User: A tryptophan sits among the helices at this binding site on the flagellar protein FliT. What does an antibody Fv need to fit around it?

The target is: MNHAPHLYFAWQQLVEKSQLMLRLATEEQWDELIASEMAYVNAVQEIAHLTEEVDPSTTMQEQLRPMLRLILDNESKVKQLLQIRMDELAKLVGQSSVQKSVLSAYGDQGGFVLAPQDNLF

The starting binder is: VH: QVQLVQSGAEVKKPGASVKVSCKASGYTFTRLFMHWVRQAPGQGLEWIGYIVPALGKAYYNQKFKNRVTMTRDTSTSTAYMELSRLRSEDTAVYYCARSEWSRIFYRGIIAIWGQGTTLTVSS VL: DIQMTQSPSSLSASVGDRVTITCKASQSLSFFDDNLLNWYQQKPGKAPKLLIYAASSLQSGVPSRFSGSGSGTDFTLTISPVQAEDFATYYCQQSRKRPFTFGAGTKLELK

Backbone model:
């Protein structure tokens, strides 16, 4: 079985999902960002599985490195935008006792790209 | 403020089962992976597996595969590990422990540990 | 499974000493620019505490007298200078491939 095209495709999928998350965060589409959570986690698990089955060669790693850097950049930007959003919601909660949909959604599902106080996702 | 609080000590006979709980607080429960690790008296650390709470999917050390089940309840932010067909060599402290990140190669970095649950298996 | 071999199994030191603990993996732990080797400290009756991740990265809240180095299969934890609170057991752990295996531990004792 040839793993190289499958591994590359899995990395392309993770890049695309990280780009989608950044777009949704930038456009303040928070409900859609939350909804994208499972697809991103699945893509991470797929990469993890593939890299345990077959170690990528040095050449493959050099081809994948730009994708990794882009994914990490996108995750950092999403985390930053979420921190800004969470700070805004904290102000609104402090000015009002009404719960906000973002805080409720995180509490209900417990699922989301890392909370602003957690380590970088 | 991140805390993992485990259920209390258990004493079991060989052949029985045990279910240990691990209540998480201070972070988004489904974002990070939950590991289970055990330590027999006077021995080192042994990885049992982890669960991906968002998916409810667990990955086990093959040594334990037919005897261990990991589950979670996202509404209570609680992870569970059940070990069946207990033997005296299963006597150990069982830890739940959270990964630091859910990124592809950081999933196995174990940053936050519960206090441990002592299991004694004796006739 | 990746086998992790720590040495020494125990050592004695005085406060102020420099100590070095080694860890050898049966397979390379390299992945891109990272080496997926982590170090933990455990005191009796307590849960392990993460000190170093990815071979050389210092965990938040861990004193800078702890440092990690190495790549591939050979890794080192250095404590310099040793403090009274550092007498404990130290474990390496690989997080490259499941099952995530630990070394047998190195007990650091007061001389």

Reply: All structures here are models, and all binding effects are predicted from them rather than measured. Numbering runs sequentially along each chain, not by an antibody scheme.

At the start, light Phe32 and heavy Ile104 both meet that tryptophan, target Trp11. Around them, binder arginines pair with target Glu37, Glu52 and Asp55, and light Asp33 pairs with target Arg65. Each step is compared with the baseline, the best design so far.

User: Would you expect heavy Arg31→His + heavy Ala54→Trp to loosen the binder's hold?

Reply: Yes, the predicted hold loosens, so the start remains the baseline. Heavy His31 rests against target Glu37, Met38 and Val41 but lacks arginine's salt bridge to Glu37. Heavy Trp54 covers target Met38, which alanine only grazes, and hydrogen-bonds to Asn42. The binder sits differently, and either the lost charge or the added bulk could be responsible.

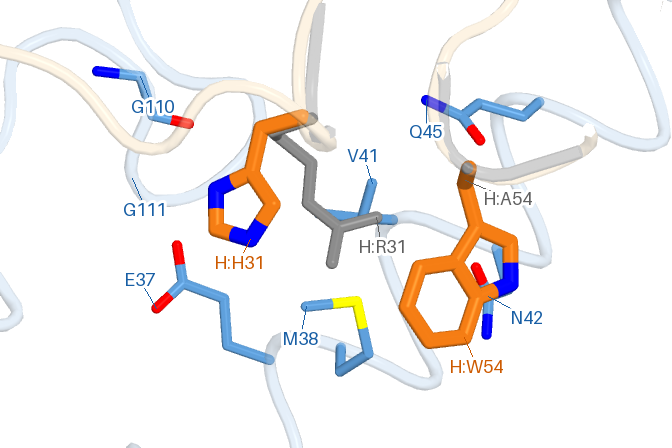
Heavy Arg31→His + heavy Ala54→Trp near target Glu37, Met38 and Asn42, with the old binder laid onto the new pose, old side chains gray, new ones orange and target residues blue. Each close-up shows one of several predicted models, with close polar atoms joined by dashes; a bond that most other predictions lack is treated as absent in the text.

User: Is heavy Trp101→Thr better, worse or the same as the baseline?

Reply: Better, by prediction, and it carries forward. Neither side chain at this CDR-H3 position touches the target steadily, so the effect looks indirect. The pose shifts, bringing heavy Ile104 and Phe105 onto target Ala48 while light Phe32 leaves target Trp11. Removing the large ring may let the loop settle more comfortably.

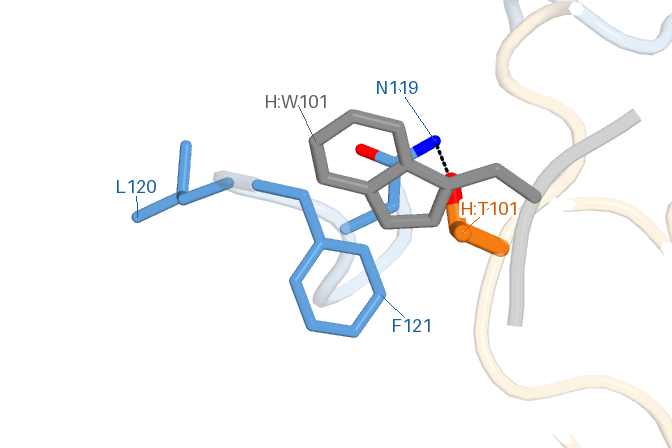
Heavy Trp101→Thr, with target Asn119, Leu120 and Phe121.

User: Say heavy Ser102→Glu goes in. Gain, loss or no real change?

Reply: No real change in computed binding, and the baseline stands. The serine has no stable partner, and glutamate only brushes target Val113, forming no salt bridge. Heavy Arg103 slips off target Leu72 as the pose shifts, at no evident cost.

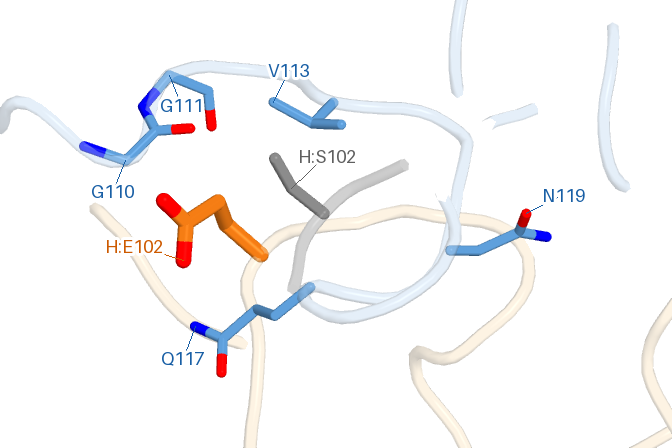
Heavy Ser102→Glu, with target Val113, Gln117 and Asn119.

User: Would heavy Ala54→Leu + light Phe31→Leu loosen the hold?

Reply: No, the modelled hold tightens, and both join the baseline. In CDR-H2, heavy Leu54 lies against target Glu37, Met38 and Val41, where alanine hardly reaches Met38. In CDR-L1, light Leu31 keeps target Pro56 but gives up Gln61, and light Phe32 regains target Trp11. Fuller nonpolar coverage around target Met38 is a plausible reason, though neither mutation is tested alone.

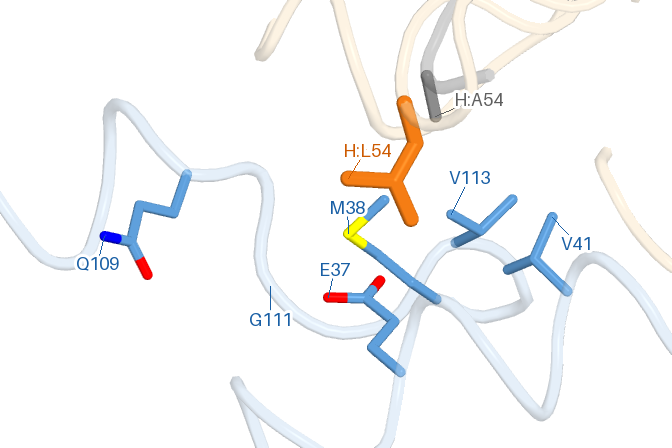
Heavy Ala54→Leu, with target Glu37, Met38 and Val41.

User: How does light Arg96→Tyr compare: better, worse or the same?

Reply: About the same in the prediction, so arginine stays. From CDR-L3, it forms a salt bridge with target Asp55 and a hydrogen bond to the Thr51 backbone. Tyrosine instead hydrogen-bonds to Asp55, while light Leu31 picks up target Thr51, which may compensate.

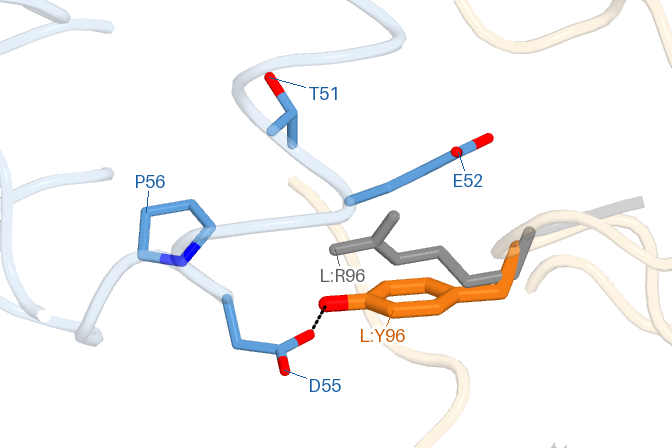
Light Arg96→Tyr, with target Thr51, Glu52 and Asp55.

User: Suppose the binder carries heavy Glu100→Met + heavy Arg107→Gln. Gain, loss or no real change?

Reply: A predicted gain, and the pair carries forward. Heavy position 100 has no steady target contact either way. Heavy Arg107 touches target Ala48 and pairs with Glu52, whereas glutamine merely skims Val44 and Gln45. The binder shifts, setting heavy Phe33 on target Val41 and Gln45 and moving heavy Tyr59 from target His49 to Gln45. This seating may outweigh the lost salt bridge, but the credit belongs to the pair.

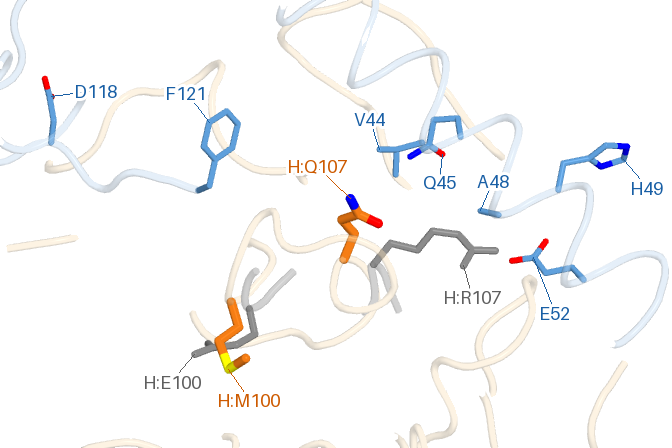
Heavy Glu100→Met + heavy Arg107→Gln, with target Val44, Gln45, Ala48 and Glu52.

User: Should heavy Gln107→Ser weaken the grip?

Reply: No, the expected grip is essentially unchanged, and glutamine stays. Serine loses the faint contacts with target Val44 and Gln45, and heavy Phe33 also leaves target Gln45. The glutamine side chain seems to contribute little directly.

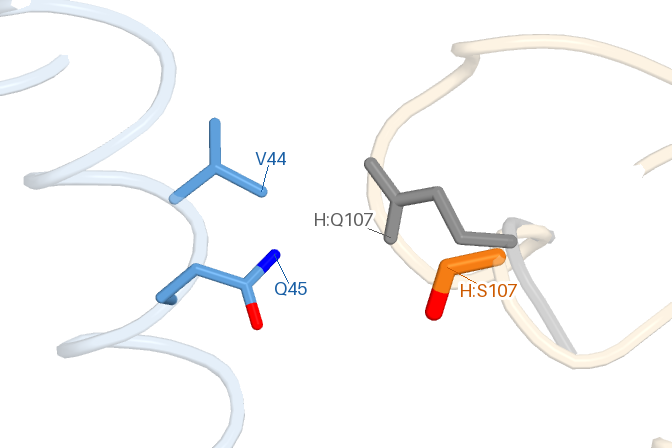
Heavy Gln107→Ser, with target Val44 and Gln45.

User: Is heavy Leu54→Gln + heavy Ser102→Trp better, worse or the same?

Reply: The same, roughly, as computed, so neither is kept. Heavy Gln54 touches target Glu37 and Met38 just as leucine does. Heavy Trp102 spreads over target Met21, Glu75, Val78 and Lys79, where serine only grazes Glu75, while light Phe32 loses target Arg65. The mutations may offset each other, or both may matter little.

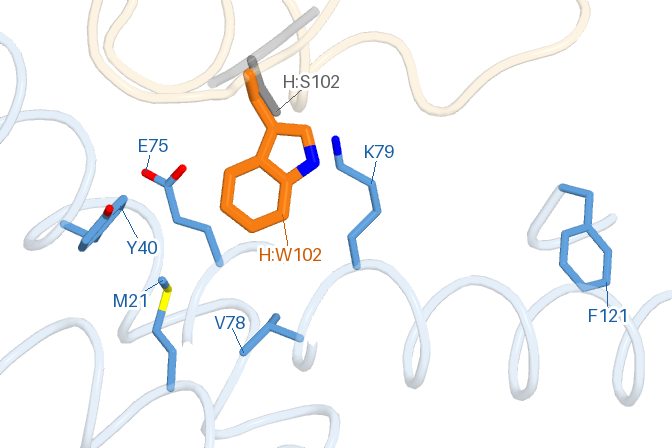
Heavy Ser102→Trp, with target Met21, Glu75, Val78 and Lys79.

User: Take heavy Ser102→Trp + heavy Ile104→Leu. Gain, loss or no real change?

Reply: No real change is predicted, and the baseline holds. Heavy Trp102 reaches target Met21, Tyr40, Val78, Lys79 and Phe121. Heavy Leu104 keeps isoleucine's contact with target Val44 and its backbone hydrogen bond to Glu75, adding Trp11 and Leu14. The contacts do not explain why this wider footprint brings no benefit.

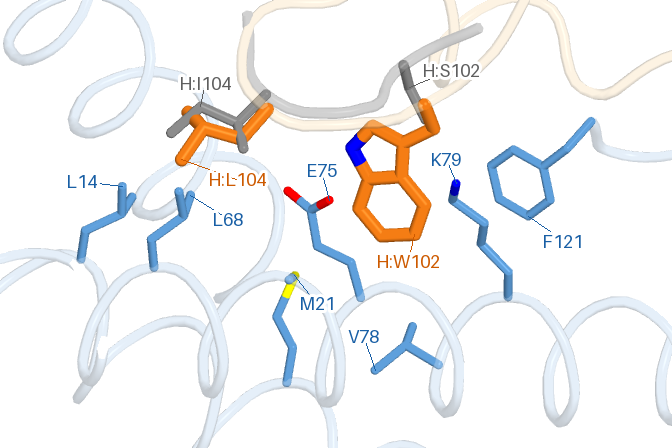
Heavy Ser102→Trp + heavy Ile104→Leu, with target Leu14, Met21, Glu75 and Lys79.

User: Would you expect heavy Ile104→Leu + light Phe32→Asp to loosen the hold?

Reply: Yes, the predicted hold loosens greatly, and the pair is dropped. The variant has no reliable pose, so its contacts are unknown. In the baseline, light Phe32 nestles among target Trp11, Gln61, Leu64, Arg65 and Leu68, a largely nonpolar patch poorly suited to a small, charged side chain. Since heavy Leu104 is tolerated in the previous step, aspartate is the likelier cause.

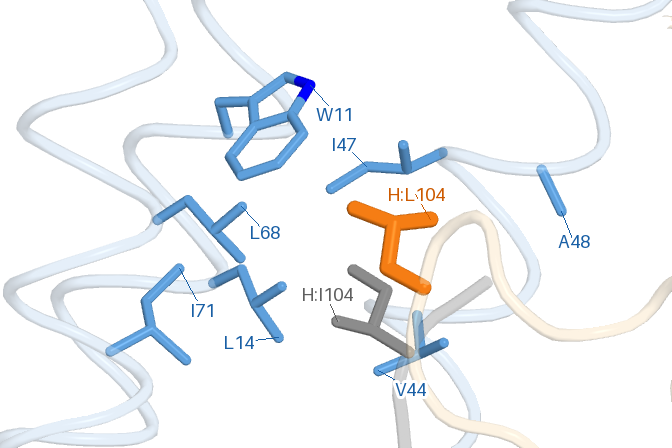
Heavy Ile104→Leu, with target Trp11, Leu14 and Val44.

User: Does heavy Ser102→Trp + light Arg96→Tyr come out better, worse or the same?

Reply: Worse in the model, so the baseline stays. Heavy Trp102 now lies on target Tyr40 and Val41, and light Tyr96 trades the salt bridge to target Asp55 for a hydrogen bond and packing. The pose shifts, breaking hydrogen bonds from heavy Ile104 to target Glu75 and from light Arg98 to target Gln45. Mutations tolerated in other settings apparently need not be tolerated together.

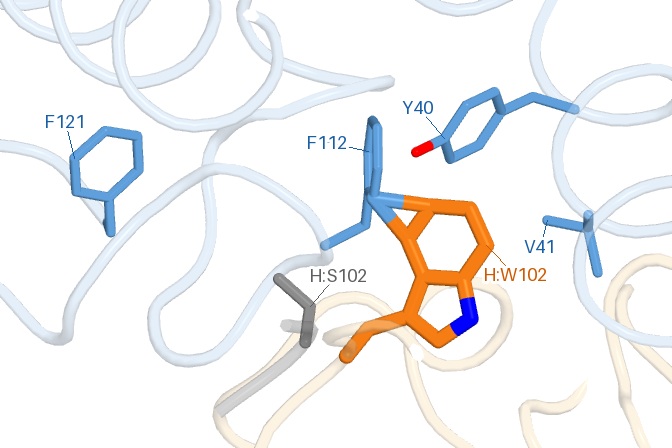
Heavy Ser102→Trp, with target Tyr40 and Val41.

User: Say the binder gets heavy Tyr59→Asn + light Phe32→Asp. Gain, loss or no real change?

Reply: A large predicted loss, and neither is kept. Light Asp32 abandons the patch around target Trp11 to pair with Arg69 and touch Leu72. Heavy Asn59 hydrogen-bonds to target His49 in place of tyrosine's packing against Gln45, and heavy Phe33 loses target Val41 and Gln45. Both variants with light Asp32 fare very badly, which suggests the ring matters, though neither isolates it.

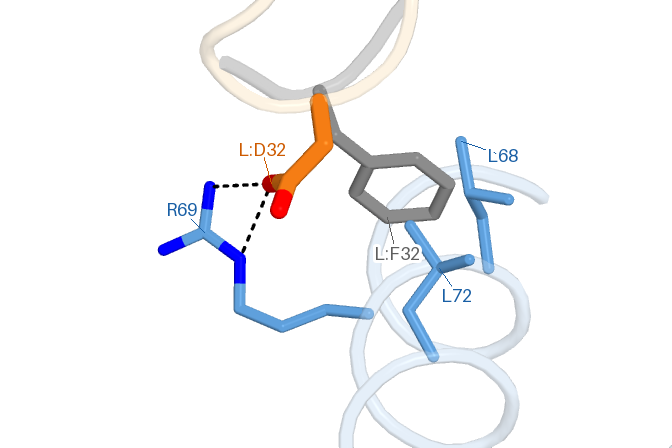
Light Phe32→Asp, with target Leu68, Arg69 and Leu72 and the old binder laid onto the new pose.

User: Would heavy Thr28→Tyr + light Leu31→Tyr slacken the grip?

Reply: No, the computed grip stays about level, leaving the baseline in place. Heavy Tyr28 reaches from CDR-H1 to target Met86, Phe112 and Leu120, where threonine has no steady contact. Light Tyr31 keeps target Pro56 and hydrogen-bonds to Thr51, but light Arg96 loses its own bond to that residue. That exchange may cancel out, and the added packing brings no evident reward.

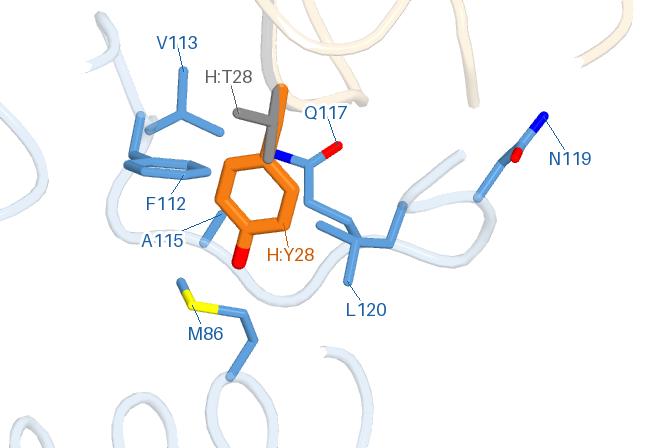
Heavy Thr28→Tyr, with target Met86, Phe112 and Leu120.

User: Is heavy Gly26→His + heavy Ile104→Leu better, worse or the same?

Reply: About the same by prediction, so neither carries forward. Heavy His26 loses glycine's faint touch on target Gln117. Heavy Leu104 again adds target Trp11 and Leu14 while keeping Val44 and the backbone bond to Glu75. Leucine and isoleucine, alike in size and hydrophobicity, look interchangeable here.

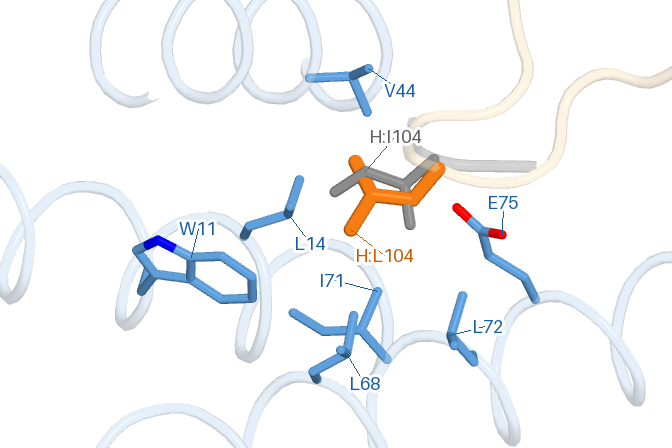
Heavy Ile104→Leu, with target Trp11, Leu14, Val44 and Glu75.

User: Consider light Asp33→Tyr + light Arg96→Asn. Gain, loss or no real change?

Reply: A large loss in modelled binding, and the baseline stands. The salt bridges to target Arg65 and Asp55 both disappear. In the shifted pose, light Tyr33 only grazes target Lys100, and light Asn96 makes a backbone hydrogen bond with target Lys79. The two charge pairs may help position the light chain, although tyrosine alone at light 96 is tolerated in an earlier baseline.

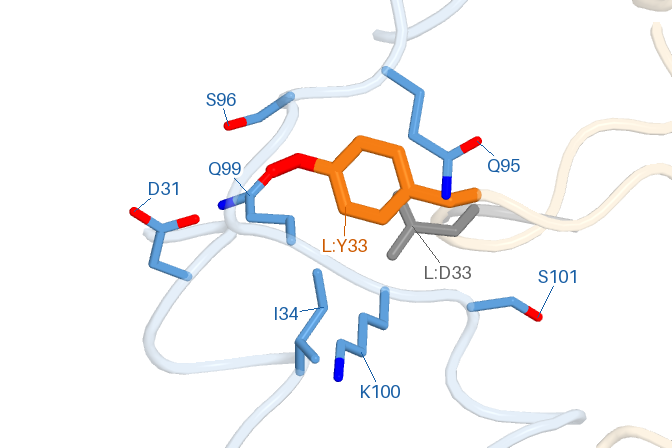
Light Asp33→Tyr, with target Gln99, Lys100 and Ser101 and the old binder laid onto the new pose.

User: Do you expect heavy Phe33→Arg + heavy Phe105→Arg to loosen the hold?

Reply: Yes, it is predicted to loosen, so both phenylalanines stay. Heavy Arg33 swaps packing against target Val41 and Gln45 for a hydrogen bond to Gln45 and a salt bridge with Glu52. Heavy Arg105 touches target Leu72 instead of Trp11, Ile47 and Leu68. The new polar bonds probably cannot repay the lost nonpolar burial.

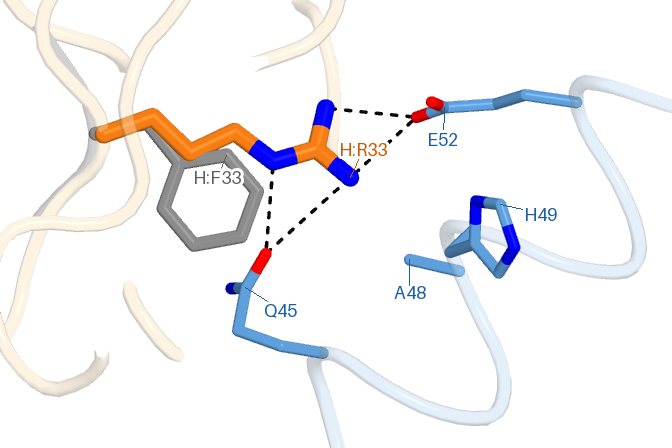
Heavy Phe33→Arg, with target Gln45 and Glu52 and the old binder laid onto the new pose.

User: Is heavy Ile104→Tyr + light Lys97→Arg better, worse or the same?

Reply: Far worse in the prediction, and the pair is dropped. Heavy Tyr104 touches target Trp11, Val44 and Leu68 but lacks the backbone bond to Glu75. Light Arg97 keeps lysine's contact with target Glu52 and adds a salt bridge to Asp55. The pose shifts, pulling heavy Phe33 off target Val41. Tyrosine may be too bulky or polar here, but the contacts hardly explain so large a drop.

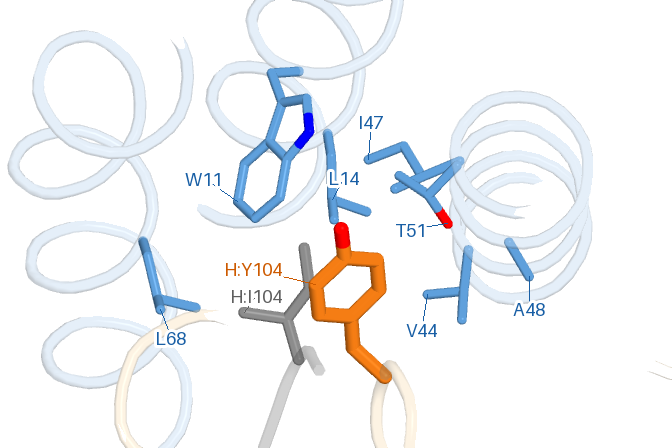
Heavy Ile104→Tyr, with target Trp11, Val44 and Leu68.

User: Which design ranks best overall?

Reply: The one carrying heavy Ala54→Leu + heavy Glu100→Met + heavy Trp101→Thr + heavy Arg107→Gln + light Phe31→Leu. Its interface is confidently modelled, and its predicted binding is far better than the start's.

Its sequence is: VH: QVQLVQSGAEVKKPGASVKVSCKASGYTFTRLFMHWVRQAPGQGLEWIGYIVPLLGKAYYNQKFKNRVTMTRDTSTSTAYMELSRLRSEDTAVYYCARSMTSRIFYQGIIAIWGQGTTLTVSS VL: DIQMTQSPSSLSASVGDRVTITCKASQSLSLFDDNLLNWYQQKPGKAPKLLIYAASSLQSGVPSRFSGSGSGTDFTLTISPVQAEDFATYYCQQSRKRPFTFGAGTKLELK

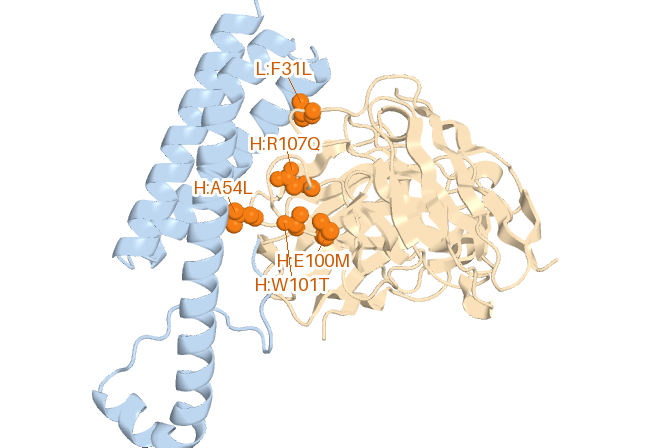
The whole final complex, with the target pale blue, the binder pale orange and side chains that differ from the start as orange spheres.

User: So what does FliT want from a binder?

Reply: The predictions favor a nonpolar core, with phenylalanines at light 32 and heavy 105 against target Trp11 and Leu68, and isoleucine or leucine at heavy 104 against target Val44. Beside it, heavy Phe33, Leu54 and Leu55 cover the target helix around Met38 and Val41. They also favor matched charges: heavy Arg31 with target Glu37, light Asp33 with target Arg65, and light Arg96 and Arg98 with target Asp55 and Glu52.

In CDR-H3, they prefer heavy Thr101 and uncharged residues at heavy 100 and 107, perhaps for how the loop sits. Mostly on the evidence of paired mutations, they disfavor charges in the core, tyrosine at heavy 104, and removing the salt bridges of light 33 and 96 together. Extra aromatic surface at heavy 28 or 102 brings no predicted gain in the combinations tried.